Client: The target is a GntR family transcriptional regulator from Actinomycetes.

Target sequence: MSSPDVVVRLDPGAPEPPYEQVREAVRAQVDDGTLRPGTRLPPVRRLAETLGLAPGTVARAYKELEALGLIETRGRAGSVVTGGGVERAAREAATTYVGQARGLGLADDEVLELVRRTLRG

Starting minibinder: SPPVDEAELRAIIAEFLRMLRRALRRYLFGTDEEDEEELDEEEAEAAREDGIDQMRWAFLWFRHKVRALLQ

The predicted pose of the binder on its target:
């Protein structure tokens, strides 16, 4: 089973700690489509060895990516990319819509029905 | 040789000390922020590892910045 090559280049001239640099590198590659949904990331230990970092440092980066909704852990399958910029943008739009509709006093079933009606238009 | 910019050197030292303080908090307490989390032993060990890497990174960054200043 092969894993795609995740590109991380640590910059000693940047003040961000290494876990943050790893997190940002992965996030950017998910957002620009280089790492597609369903892509498995390298195991934490393997990426840590490649970068000369402790496993706990890379584990923190993966945990933070999971908290952002960009990857998920699937047991023995490891960490898998869940979505990119389109999926994130769609989730943000839906969250905004639901918040605004609730602010106008719509019940949940009314929120759903308005979406359904709009899709038919 | 030209004199070193004392203000820039002070700024580099100040940032270095901030980076070290953050790394030490992570190493000693499991958090480099104000968040309070209860950590099991595996999580605590991972936090100590992260803290050590942050300390190493602080020294690499400091060396890089001082070398750049001296050019």

Consultant: All the structures and outcomes discussed here are computed predictions, not measurements.

Client: What happens with Gln54Ile and His64Met in the binder?

Consultant: The pair ranks far lower than the start, which remains the parent. Both positions lie on the binder's second helix, where Gln54 rests against target Pro17 and Tyr19, and His64 against target Pro12 and Gly13. The variant has no reliable placement on the target. Branched isoleucine may fit poorly where a flexible, polar glutamine sits, but either swap could be responsible.

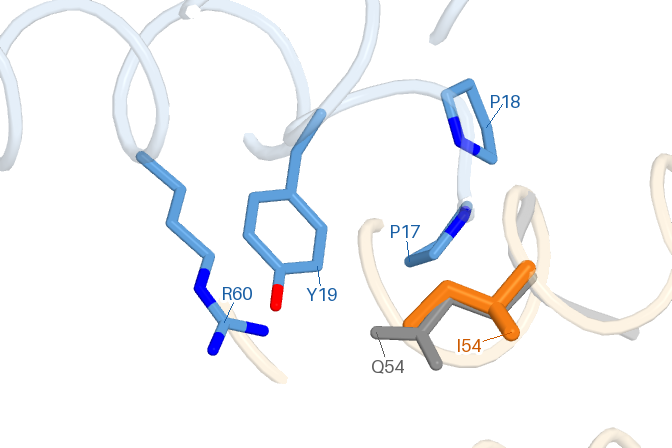
Gln54Ile overlaid on the parent's pose near target Pro17 and Tyr19, with the old side chain gray, the new one orange and target residues blue. Here and below, any dashes link polar atoms that lie close in one sampled model; a bond that most other predictions lack is treated as absent in the text.

Client: How about Asp50Ala with Trp61Tyr?

Consultant: This also ranks far lower. On the parent's second helix, Asp50 touches target Thr57 and forms a salt bridge with target Arg60. Binder Trp61 covers the target loop from Gly13 to Pro15 and hydrogen bonds to the Gly13 backbone. Alanine removes the charge, and tyrosine lacks the indole NH. Either loss could matter, but no dependable complex emerges to show which.

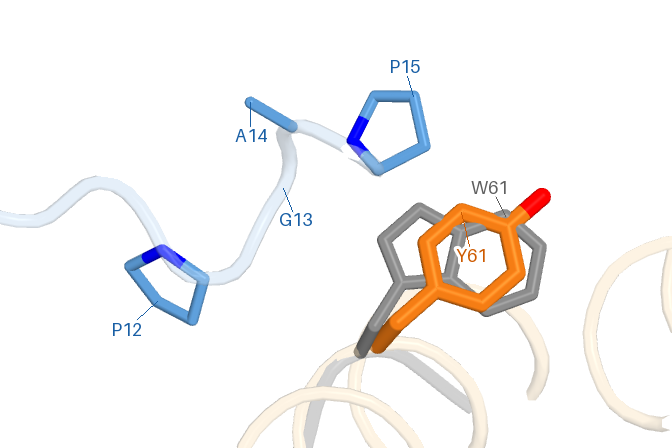
Trp61Tyr overlaid on the parent's pose, beside target Gly13, Ala14 and Pro15.

Client: And Ala46Asp alone?

Consultant: It ranks higher and becomes the parent. Binder Ala46, on the second helix, only grazes target Gly56, whereas aspartate settles against it. Glycine leaves the surface of its helix exposed, so the longer side chain plausibly fills spare room. A negative charge may also suit this arginine-bearing part of the target.

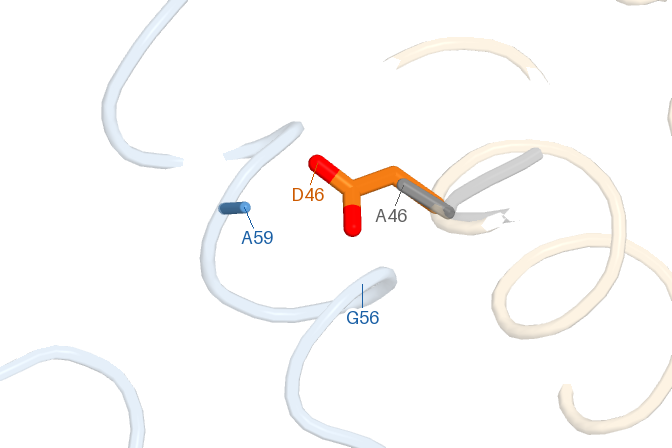
Ala46Asp beside target Gly56 and Ala59.

Client: The next step combines Glu49Thr, Asp53Leu, Gln54Ile and His64Leu.

Consultant: That ranks far lower, with no trustworthy pose. In the parent, Glu49 lies against target Ala54 and Gly56 and hydrogen bonds to the Gly56 backbone. Binder Asp53 contacts target Leu53 and hydrogen bonds to target Thr57 and the Ala54 backbone. A leucine side chain cannot make those bonds, and threonine has less reach than glutamate. That is a likely cost, though the binder's contacts with target Pro17, Tyr19 and Gly13 are also at stake through the other swaps.

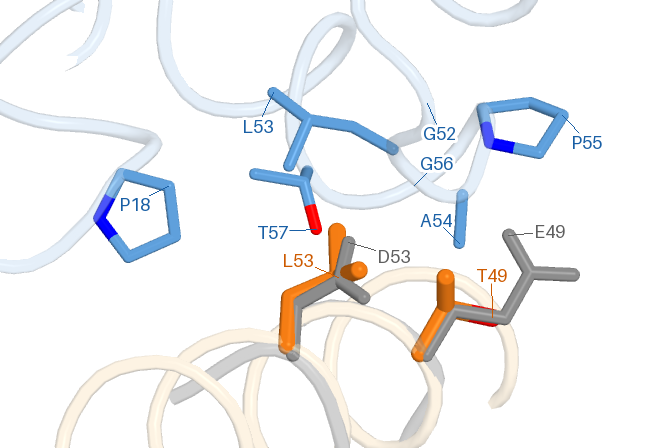
Asp53Leu and Glu49Thr overlaid on the parent's pose, near target Ala54, Gly56 and Thr57.

Client: What do Glu15Thr and His64Val do?

Consultant: They rank higher, and both carry forward. On the binder's first helix, position 15 only brushes target Pro15 before and after. Binder His64 rests on target Gly13, while valine lightly touches target Pro12 and Gly13. Elsewhere, binder Asp46 gains a salt bridge with target Arg76. A small nonpolar side chain may suit the proline and glycine, but such light contacts do not clearly explain the gain.

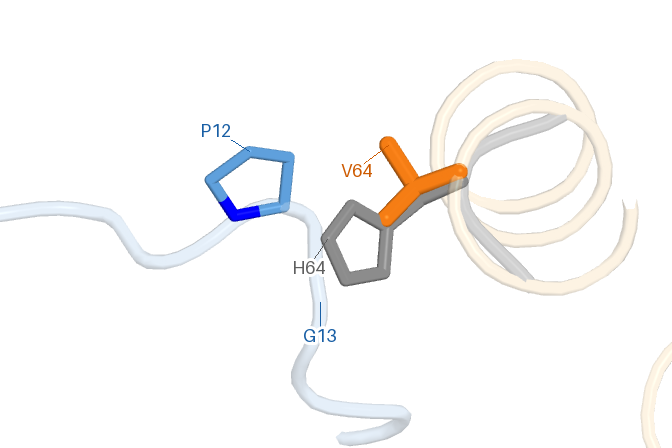
His64Val beside target Pro12 and Gly13.

Client: What about Trp61Tyr by itself?

Consultant: On this parent it ranks far lower, and the binder cannot be placed with confidence. The swap removes the broad indole that covers target Gly13, Ala14 and Pro15 and donates a hydrogen bond to the Gly13 backbone. The smaller ring apparently cannot stand in for it in this particular sequence.

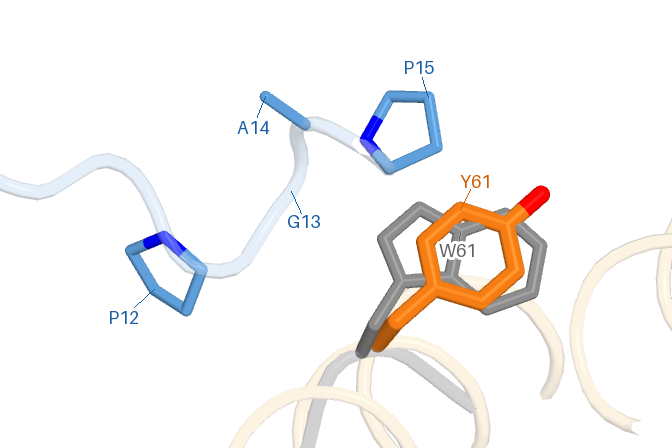
Trp61Tyr superimposed on the parent's pose, along target Pro12 to Pro15.

Client: And Leu17Arg, Met55Ile, Trp61Tyr and Arg67Glu together?

Consultant: This set ranks higher, and all four swaps enter the parent. Binder Tyr61 still covers target Gly13 to Pro15, without tryptophan's hydrogen bond. Binder Val64 now sits against target Gly13, while binder Trp57 loses its bond to the target's Glu16 backbone.

Binder positions 17, on the first helix, and 55 and 67, on the second, make no lasting target contact before or after. Since tyrosine alone fares so badly, these companions presumably help indirectly, perhaps through helix packing or charge balance. Their separate roles are unknown.

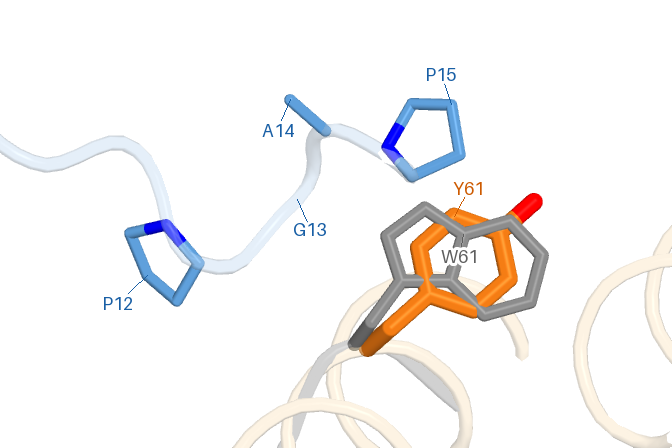
Trp61Tyr beside target Gly13, Ala14 and Pro15.

Client: How do Pro3Gly, Asp46Glu, Trp57Gln and Val64Glu fare?

Consultant: They rank far lower and yield no convincing complex. The parent's Trp57 nestles among target Leu10, Pro12 and Pro18, a nonpolar patch that glutamine would cover poorly. That makes it my main suspect. However, the step also puts a charge beside target Pro12, lengthens the acid facing target Gly56 and probably loosens the binder's N-terminal loop, which lies off the interface.

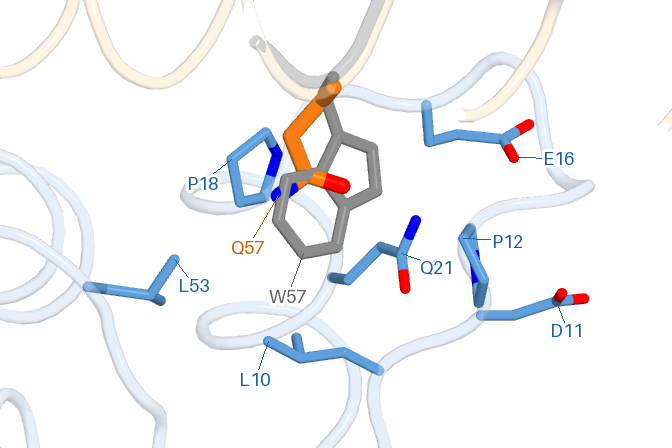
Trp57Gln overlaid on the parent's pose, among target Leu10, Pro12 and Pro18.

Client: What does Met19Leu change?

Consultant: The ranking is about level, so the parent keeps methionine. Either side chain reaches from the binder's first helix to target Pro15. Both are nonpolar and similar in size, which probably lets them serve equally against the proline ring.

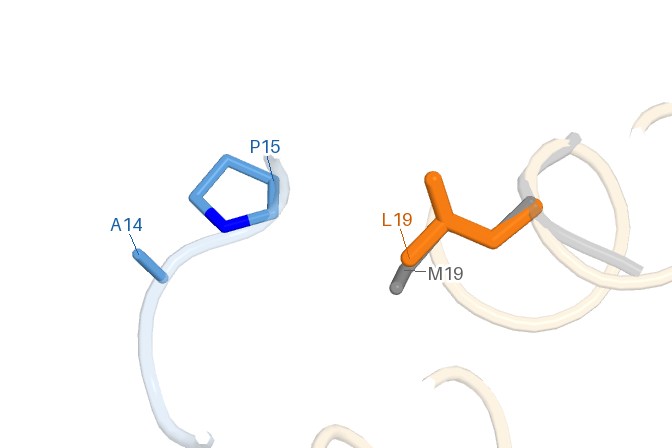
Met19Leu beside target Ala14 and Pro15.

Client: And Asp50Phe?

Consultant: That single swap ranks far lower. Phenylalanine lies against target Tyr19, Thr57 and Arg60, but gives up aspartate's salt bridge to that arginine. The surroundings shift too: target Tyr19 hydrogen bonds to binder Arg26 instead of binder Arg22, and Arg26 no longer leans on target Arg60. Both binder arginines sit near Arg60 in the parent, so I infer that the acid offsets a cluster of positive charge, a job that added packing cannot do.

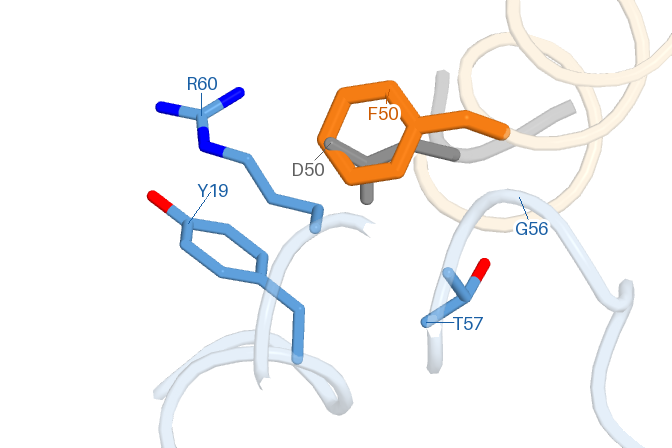
Asp50Phe among target Tyr19, Thr57 and Arg60.

Client: What comes of Asp32Ser, Asp46Leu, Glu49Ser and Asp50Gln?

Consultant: The design ranks far lower, and its position on the target is uncertain. In the parent, loop residue Asp32 and helix residue Asp50 both pair with target Arg60, while binder Asp46 and Glu49 meet target Gly56. Every swap removes a negative charge, which probably spoils the match to this basic surface. Serine and glutamine can hydrogen bond but cannot form salt bridges.

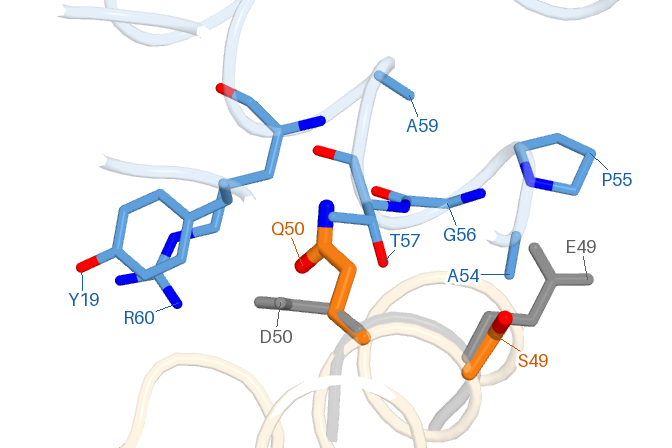
Glu49Ser and Asp50Gln overlaid on the parent's pose, near target Ala54, Gly56 and Arg60.

Client: Suppose the swaps are Thr15Leu and Tyr61Gln.

Consultant: Then it ranks lower. Binder Leu15 makes fuller contact with target Pro15 than threonine does. Binder Gln61 touches target Pro12 and Gly13 and hydrogen bonds to the Ala14 backbone, but lacks tyrosine's packing against Ala14 and Pro15. Aromatic coverage of this loop may be worth more than the new contacts, although the swaps cannot be judged separately.

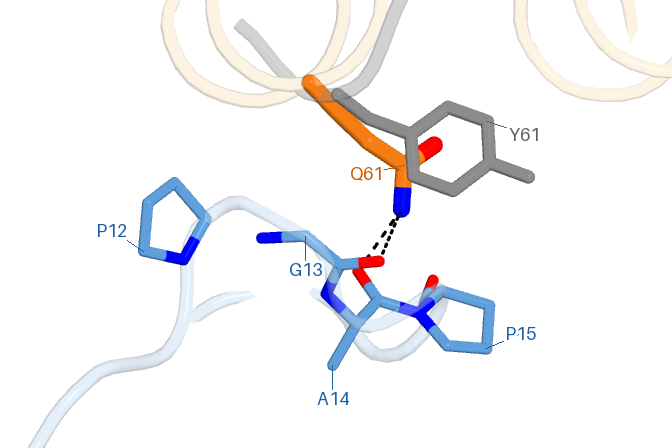
Tyr61Gln along target Pro12 to Pro15.

Client: What about Arg56Glu with Val64Thr?

Consultant: This pair ranks lower too. Arg56, on the binder's second helix, skims target Gly52, whereas glutamate finds no consistent partner. Binder Thr64 keeps valine's contacts with target Pro12 and Gly13, and binder Asp53 loses its packing against target Thr57. The charge reversal might disturb nearby Asp53, or threonine's hydroxyl might suit the proline less well than a methyl does.

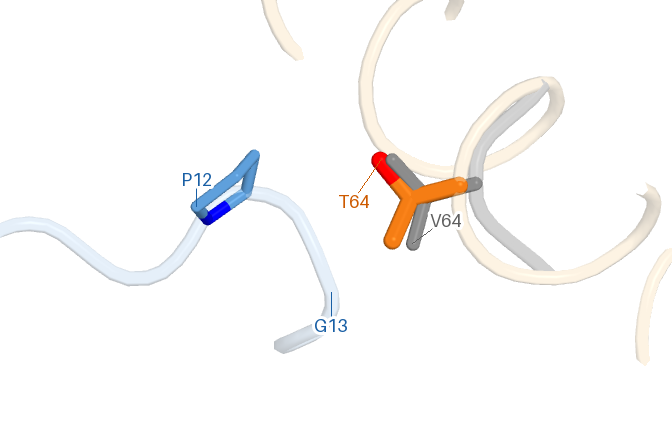
Val64Thr beside target Pro12 and Gly13.

Client: And Glu6Leu?

Consultant: It roughly ties with the parent and is not kept. The position lies early in the binder's first helix, and neither side chain holds a contact with the target, which likely explains the indifference.

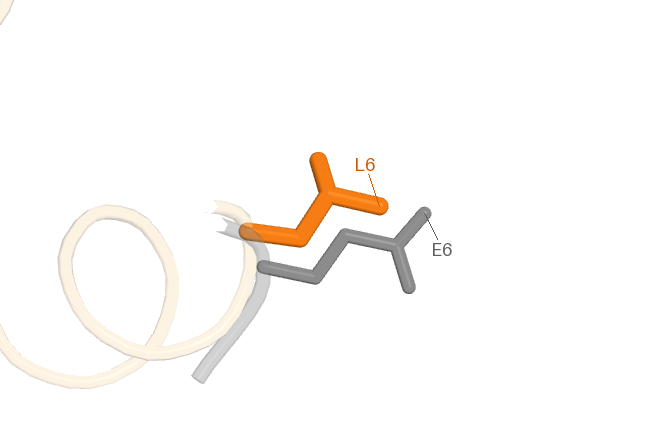
Glu6Leu, with no target residue near enough to draw.

Client: How does a step with Arg26Val, Asp32Tyr, Glu43Tyr and Tyr61Glu turn out?

Consultant: It ranks far lower, without a credible pose. Replacing binder Arg26 could ease repulsion with target Arg60, but removes a side chain that rests on it, and replacing binder Asp32 forfeits a salt bridge there. Binder Glu43 has only a glancing contact with target Lys63 to lose. Meanwhile, Tyr61Glu trades the ring over target Gly13 to Pro15 for a charge. The damage may come from both regions.

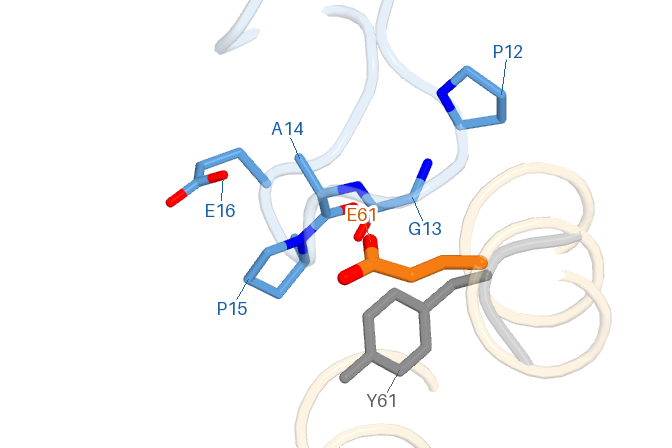
Tyr61Glu overlaid on the parent's pose, along target Pro12 to Glu16.

Client: What about Glu49Ser, Leu60Ala, Tyr61Trp and Val64Ser?

Consultant: Together they rank far lower. Binder Trp61 regains its hydrogen bond to target Gly13, and binder Trp57 bonds to the backbone of target Ala14 and Glu16. Yet binder Ser49, while still bonding to target Gly56, loses glutamate's packing on that residue and Ala54. Shrinking binder Leu60 and Val64 also gives up their contacts around target Pro12 and Gly13. The recovered hydrogen bonds seem unable to repay the lost packing.

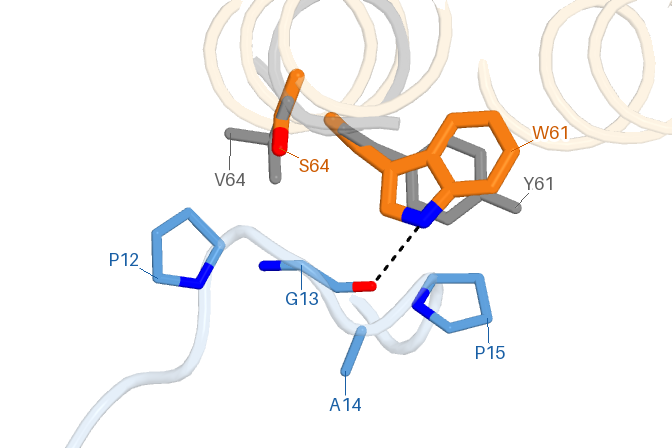
Tyr61Trp and Val64Ser along target Pro12 to Pro15.

Client: And Glu49Val, Asp50Tyr, Asp53Leu and Val64Trp?

Consultant: That variant ranks far lower and has no well-defined place on the target. It strips out acids that hydrogen bond to target Ala54, Gly56 and Thr57 and pair with target Arg60. Covering those polar groups without suitable partners would probably be costly. Tryptophan may also crowd target Pro12 and Gly13, where valine fits.

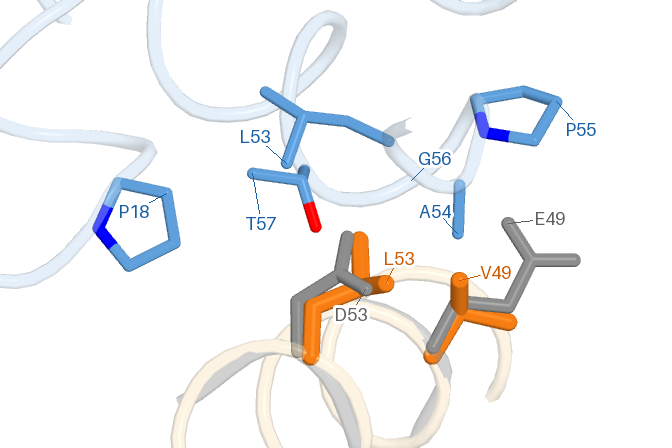
Asp53Leu and Glu49Val overlaid on the parent's pose, along target Leu53 to Thr57.

Client: Which design is best overall?

Consultant: The parent formed in the seventh step, which ranks far higher than the start and has a confidently predicted interface. It carries Glu15Thr, Leu17Arg, Ala46Asp, Met55Ile, Trp61Tyr, His64Val and Arg67Glu.

Final sequence: SPPVDEAELRAIIATFRRMLRRALRRYLFGTDEEDEEELDEEEAEDAREDGIDQIRWAFLYFRVKVEALLQ

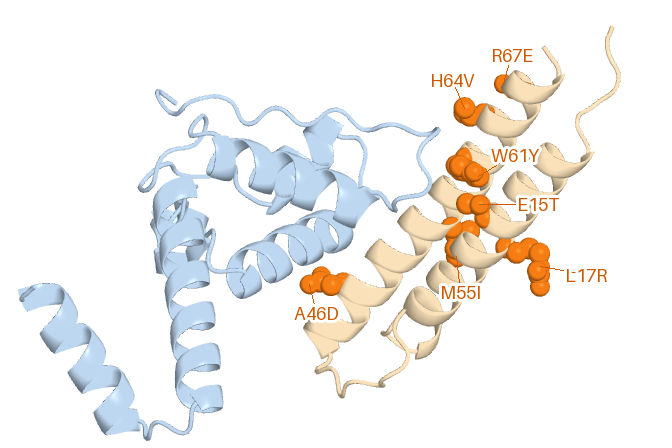
The final complex, with the target pale blue, the binder pale orange and side chains that differ from the start as orange spheres.

Client: So what does this target want from a binder?

Consultant: The predictions favor a helix that is acidic along one stretch and nonpolar along the next. Facing target Ala54 to Arg60, they favor binder Asp46 against Gly56, binder Glu49 and Asp53 as hydrogen bond acceptors, and binder Asp50, helped by loop residue Asp32, to pair with the arginine. The evidence is cleanest for Asp46 and Asp50, each isolated by a single swap.

Facing target Leu10 to Pro18, they favor binder Trp57, an aromatic ring at 61, and nonpolar Leu60 and Val64. Whether tyrosine can serve as that ring depends on the rest of the binder. Methionine or leucine at binder position 19 covers target Pro15, while binder Arg22 and Gln54 meet target Pro17 and Tyr19.

Designs rank lower when they neutralize the interface acids, replace the aromatic rings with glutamine or glutamate, or shrink the side chains around target Pro12, though most of that evidence comes from combined swaps. Gaining a contact is no assurance of a higher rank if a salt bridge or close packing is lost in exchange.